User: The target is a DUF4242 domain-containing protein: MTQYMVVHSPTDDSEVHTDPPTRLKEMAEDLGREDSFPRWINAYATDLTDDRIFSMWEAPNAASVRDAMERYGFLNHLDPKVFAIREWGPKDVLDVDNEGE
The starting minibinder, 87 residues long, is: MSERERREEVRRYTEIYLRLLAAARAGGNPGLFKALAIEFKAFLRPYLRRPGDADVVRRAIDRAERDPELREAAREARRIYDELRSQ

Computed backbone of the complex, before any changes:
């Protein structure tokens, strides 16, 4: 299982399309469980004028994240870019210091 | 897709977004409210460049403003509408 971050950005696409709104409740029920594959963990929006949304996923591969987003129409009108990510933080830094070099 | 079918879907989805915004506001989650507002803004952007489609959206917002359950969502929708129309 790999962690993914999806950056959903506004597009200047002038093409008119009539995709339905995200089926958020259904998606949360189906993909919000810890045993879901893929699993939708969270999404973040900033307090400022930034119209990007950042969604966090756990999945076997990027294709399964893309398929899930398409299935539920997740943020259909934004342009998604999917990144496989590796988390690190203070615990990781402090553990390195304990190794003695 | 015909112009009539497109405008009917624009009206219908605008009304769905208004209900979603209202539900998120009632639930007290500002992150979800903003995310829905962002999705709605992205949905509206290409339509508001076309006067006929823009009128459909404006009328849906006007109707929602008269509904007490949707009034706060309608005010946010109007802010988005005005922002996009000023571009």
């Amino acid at each position: 299982m790999t962690q993914y971050m999806v950056v959903h950005s506004p597009t200047d696409d002038s093409e008119v399309h009539t995709d339905p709104p995200t089926r958020l409740k259904e998606m949360a029920e189906d993909l919000g469980r810890e045993d879901s594959f893929p699993r939708w963990i969270n999404a973040y929006a900033t307090d400022l004028t930034d119209d990007r949304i950042f969604s966090m996923w756990e999945a076997p591969n990027a294709a399964s994240v893309r398929d899930a987003m398409e299935r539920y129409g997740f943020l259909n009108h934004l342009d998604p870019k999917v990144f496989a990510i590796r988390e690190w933080g203070p615990k990781d830094v402090l553990d390195v210091d304990n190794e003695g070099e | 897709m015909s112009e009539r079918e497109r405008r009917e879907e624009v009206r219908r989805y605008t009304e769905i977004y208004l209900r979603l915004l209202a539900a998120a506001r009632a639930g007290g989650n500002p992150g979800l409210f903003k995310a829905l507002a962002i999705e709605f803004k992205a949905f509206l952007r290409p339509y508001l460049r076309r006067p006929g489609d823009a009128d459909v959206v404006r009328r849906a917002i006007d109707r929602a403003e008269r509904d007490p359950e949707l009034r706060e969502a309608a005010r946010e929708a109007r802010r988005i509408y005005d922002e996009l129309r000023s571009q």
Where do they meet?

Expert: Binder helix 1 lies along a target loop from V16 to P21. Helix 2 reaches that loop too, along with target strand residues A45 and I53, the loop between them, and the loop around H77. All structures and binding changes here are computational predictions, unchecked by experiment. Residues belong to the binder unless marked as the target's.

User: What does the mutation E9L do in trial 1?

Expert: E9, on helix 1, rests against target T18 and hydrogen-bonds to it. The mutation is predicted to improve binding and joins the parent sequence, the best design so far. Leucine keeps the packing without the bond, while A35 gains contact with target I53. A nonpolar side chain may be cheaper to bury here than a carboxylate.

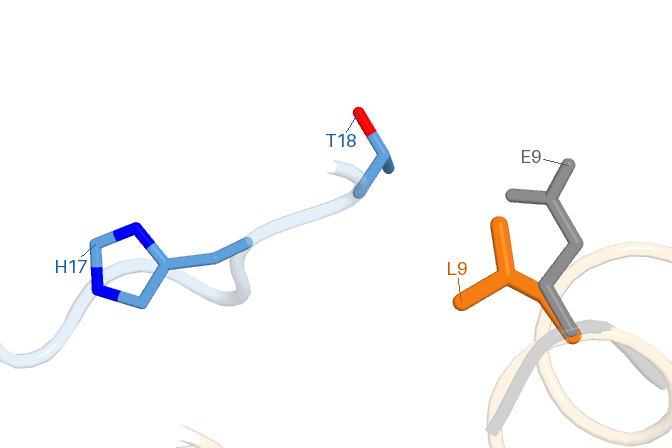
E9L beside target H17 and T18, with the old side chain gray, the new one orange and target residues blue. Here and below, any dashes link polar atoms that lie close in one sampled model; the text goes by what most predictions agree on, which may be fewer bonds.

User: What about L20E?

Expert: L20, further along helix 1, only grazes target P21. Computed binding stays about level, so leucine remains. Glutamate brushes target P21 and T22, probably too lightly for its charge to matter.

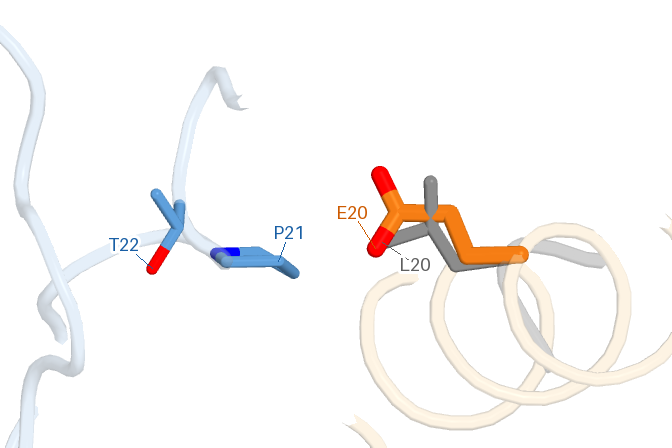
L20E near target P21 and T22.

User: How does K34F/K41Y fare?

Expert: Both sit on helix 2. K34 lies against target A45 and T46 and hydrogen-bonds to the target backbone at T46 and L48, while K41 forms a salt bridge with target D51. The pair ranks far lower and is dropped. F34 meets target D47 and L48, Y41 finds no lasting partner, and R45 bonds to the backbone of target T11. Losing the lysines' polar interactions is a plausible cause, though neither mutation is isolated.

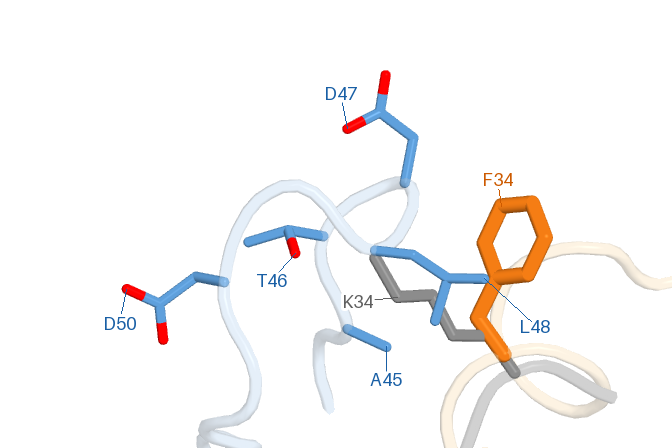
K34F with target A45, T46, D47 and L48.

User: And Y17L?

Expert: Y17, on helix 1, leans on target P21. Computed binding goes down, so tyrosine stays. Leucine still reaches that proline, but a flat aromatic ring may cover it better than a branched chain does.

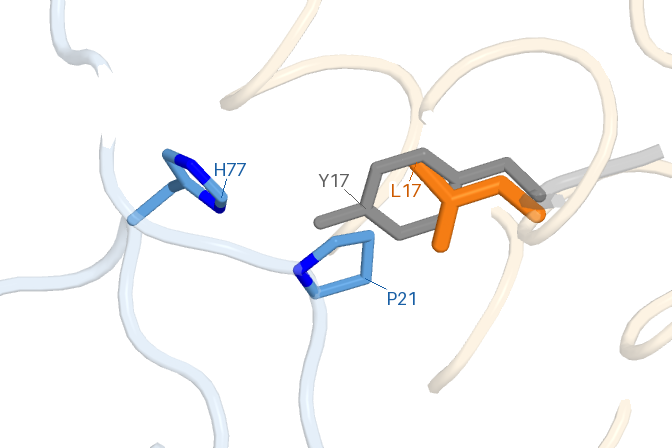
Y17L with target P21 and H77.

User: What happens with Y13F?

Expert: Y13, on helix 1, lies over target D19, P20 and P21 and hydrogen-bonds to the backbone of target T18. The variant ranks about the same and is not adopted. Phenylalanine preserves the packing without the bond, suggesting that the ring matters more than the hydroxyl.

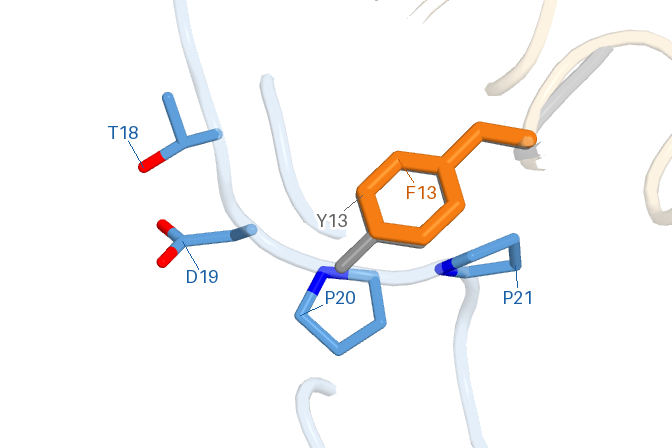
Y13F against target T18 through P21.

User: What does K34Q do?

Expert: K34 still touches target A45 and T46 and bonds to the target backbone at T46 and L48. Computed binding goes up, and K34Q enters the parent sequence. Glutamine retains the target A45 contact and T46 bond. Nearby, K41 settles against target D51, R45 forms a salt bridge with it, and A42 meets target L78, while P46 leaves target E15. The shorter, neutral side chain may let helix 2 seat better.

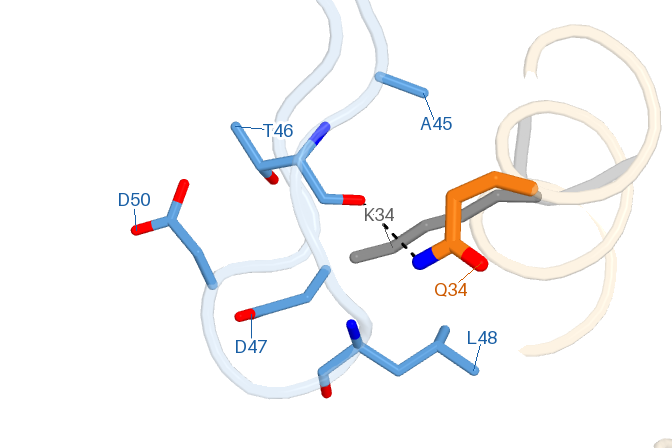
K34Q with target A45, T46, D47 and L48.

User: How about Y13W?

Expert: In the current parent sequence, Y13 covers target D19 and P20 and hydrogen-bonds to that aspartate. The mutation is predicted to impair binding and is set aside. Tryptophan spans target D19 to P21 and bonds to the target backbone at T18 and D19. These contacts do not explain the decline, though the larger ring may fit less comfortably.

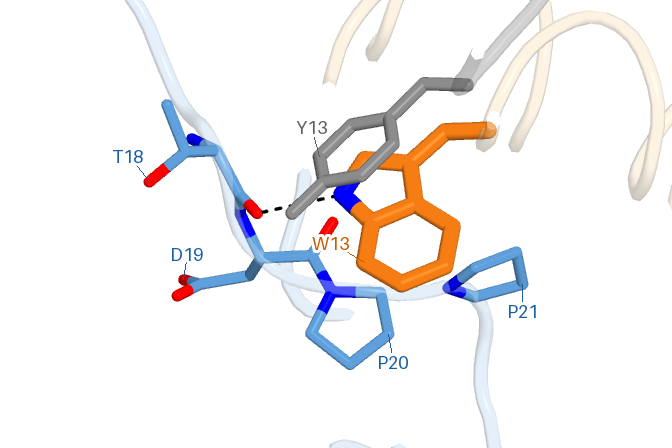
Y13W against target T18 through P21.

User: What comes of P46F in trial 8?

Expert: P46, on helix 2, touches target S14. The variant ranks lower, so proline is kept. Phenylalanine reaches target D13, H17 and H77, and Y47 gains a hydrogen bond to the backbone of target T18. Proline's compact shape or backbone constraint may be worth more than these added contacts.

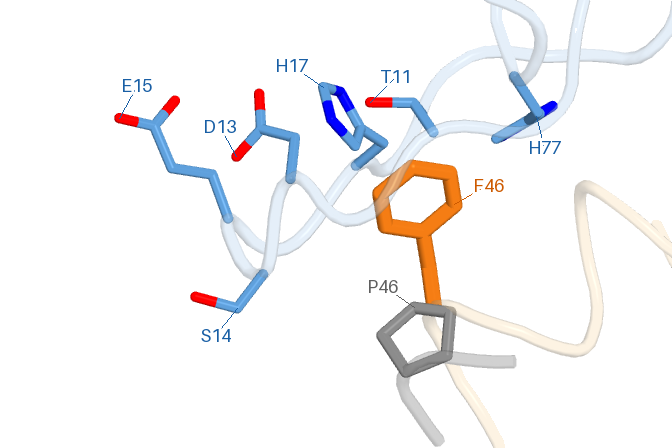
P46F among target D13, S14, H17 and H77.

User: And Y17H?

Expert: Y17 now rests on target P20 and P21 and hydrogen-bonds to target H77. Computed binding goes down, and the parent sequence stands. Of those partners, histidine keeps only P21, although R50 picks up target V16. The smaller ring probably cannot bridge the two target loops.

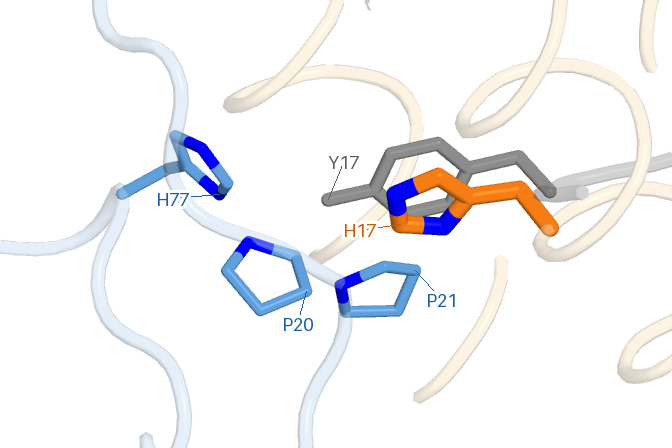
Y17H with target P20, P21 and H77.

User: What does E39I change?

Expert: E39, on helix 2, sits against target L75 and H77, hydrogen-bonding to that histidine and to the target backbone at N76 and H77. Predicted binding is essentially unchanged, and glutamate stays. Isoleucine contacts target P21, L75 and H77, while A42 loses target L78. Nonpolar packing may roughly repay the lost bonds.

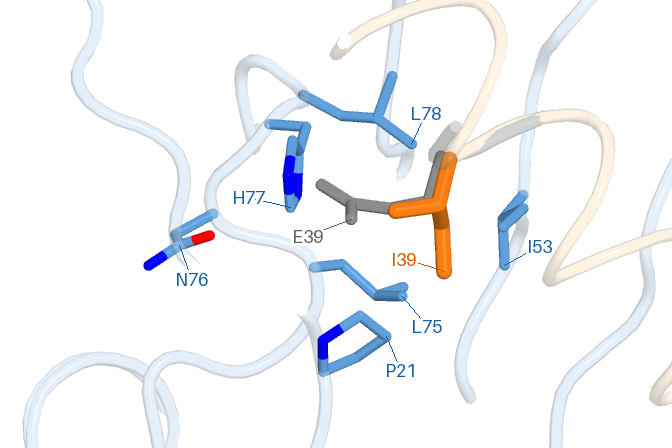
E39I among target P21, L75, N76 and H77.

User: How does F43S/L48M do?

Expert: On helix 2, F43 touches target H77, while the binder's L48 has no stable contact with the target. The pair ranks higher, and both mutations are carried forward. S43 still meets target H77, and M48 remains off the interface. L9 gains target V16 and H17, Y13 also gains that histidine, and A42 loses target L78. A smaller residue at 43 may let the target loop settle against helix 1, but methionine could also contribute from within the binder.

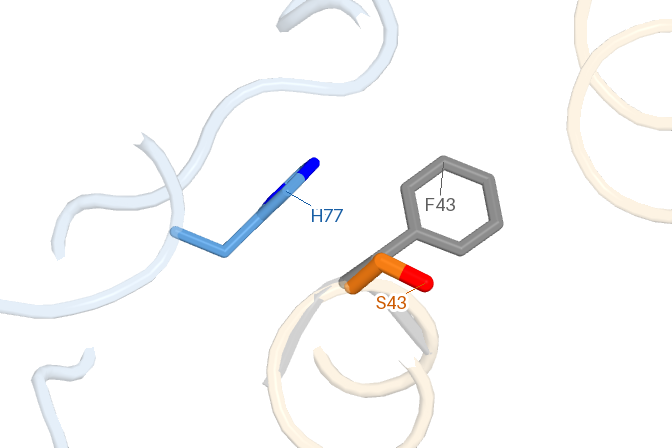
F43S beside target H77.

User: What about Y17M?

Expert: Y17 still links target P20 and P21 with target H77. Methionine is predicted to impair binding and is not kept. Of those partners it holds only P21. Y13 and E39 make new contacts with target H77, but L9 and Y13 lose their gains from the previous trial. As with leucine and histidine, the likely shortfall is the absence of tyrosine's long, hydroxyl-tipped ring.

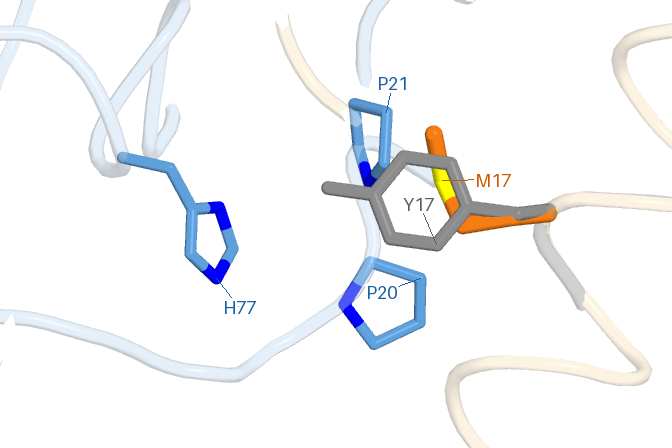
Y17M with target P20, P21 and H77.

User: What happens with A35L?

Expert: A35, on helix 2, is just within reach of target A45 and I53. Computed binding goes down sharply, so alanine remains. Leucine presses on target A43, A45 and I53, and A42 regains target L78. However, L9, A37 and I38 lose target V16, L48 and A45, respectively. Extra bulk against the strands may wedge the helix out of position.

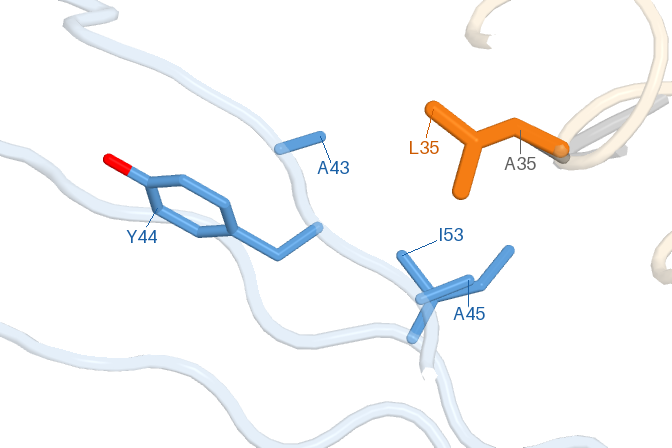
A35L facing target A43, Y44, A45 and I53.

User: And Y13L/K41F?

Expert: Y13 runs along target H17 through P20 and hydrogen-bonds to target D19. K41 lies against target L48 and D51, bonding to the former's backbone and forming a salt bridge with the latter. The pair ranks far lower and is discarded. The prediction cannot place this binder reliably, so its contacts are unknown. Removing an anchor from each helix may be responsible, but their shares cannot be separated.

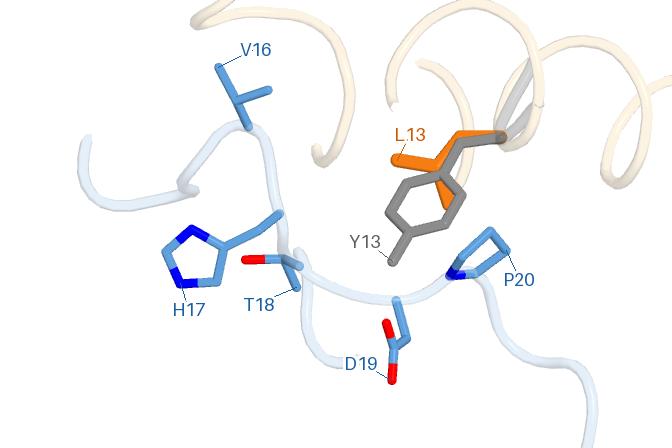
Y13L, with the variant overlaid on the earlier design's pose, beside target V16 through P20.

User: How does L20F/R49A fare?

Expert: L20 now rests on target P21, and R49, on helix 2, skims target S14. Together the mutations are predicted to impair binding greatly, and neither is retained. F20 touches target P21 and T22, while A49 has no persistent partner. R6 and L9 lose target V16, and L9 also loses target H17. The ring may shift helix 1, or losing arginine may weaken attraction to this acidic target.

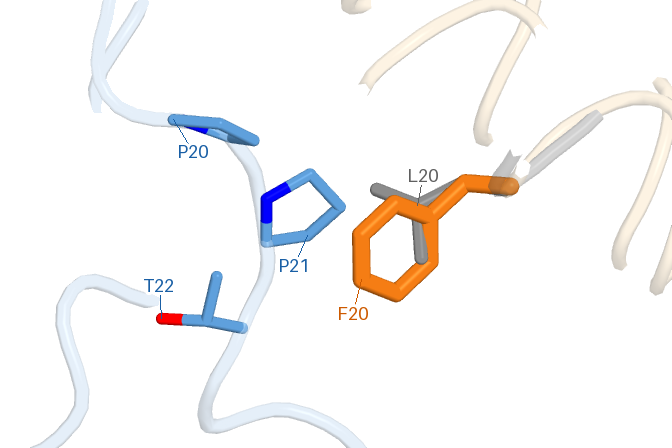
L20F near target P20, P21 and T22.

User: What does S43Y/E76R do?

Expert: S43 touches target H77, and E76, on helix 4, lightly brushes target L48. Computed binding goes down, leaving the parent sequence as it is. Y43 keeps the histidine contact, while R76 has no consistent one. M1 and L9 gain target T18, and Y13 gains target P21, but the target V16 and H17 contacts that arrived with F43S/L48M disappear. This fits a preference for a small residue at 43, although the charge reversal may also matter.

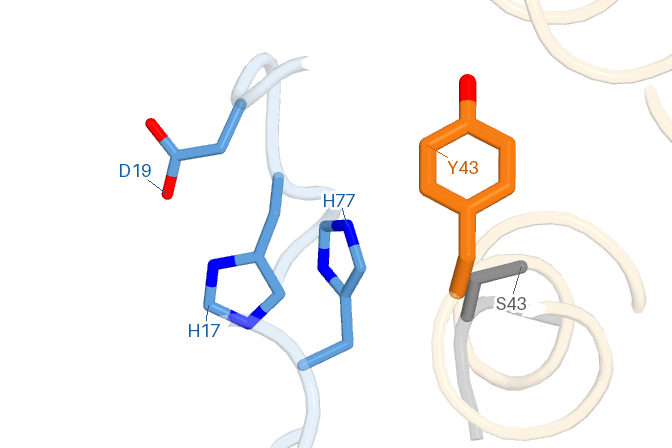
S43Y with target H17, D19 and H77.

User: Which design is best overall?

Expert: E9L/K34Q/F43S/L48M ranks far higher than the start, with a confidently predicted interface. Its sequence is: MSERERRELVRRYTEIYLRLLAAARAGGNPGLFQALAIEFKASLRPYMRRPGDADVVRRAIDRAERDPELREAAREARRIYDELRSQ

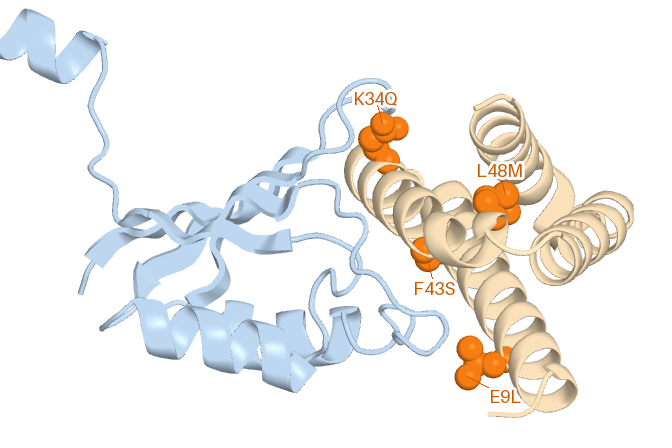
The whole final complex, with the target pale blue, the binder pale orange and side chains that differ from the start as orange spheres.

User: What does this target want from a binder?

Expert: On helix 1, the predictions favor nonpolar and aromatic side chains along target V16 through P21. That means leucine at 9, tyrosine or phenylalanine at 13, and tyrosine at 17, which spans the target's prolines and H77.

On helix 2, they favor glutamine at 34 to bond with the backbone of target T46, a small alanine at 35, and proline at 46. I38, never varied, sits among target A45, L48, I53 and L78, while K41 pairs with target D51. Position 39 accepts glutamate or isoleucine. Serine at 43 with methionine at 48 is favored, though these positions, like 41, change only in paired mutations.

The predictions disfavor extra bulk at 13, 35 and 46, and every tested replacement of Y17. Pairs that introduce aromatic rings at 20, 34, 41 or 43 also rank lower, with the individual blame uncertain. A larger side chain can touch more of this target and still lower computed binding.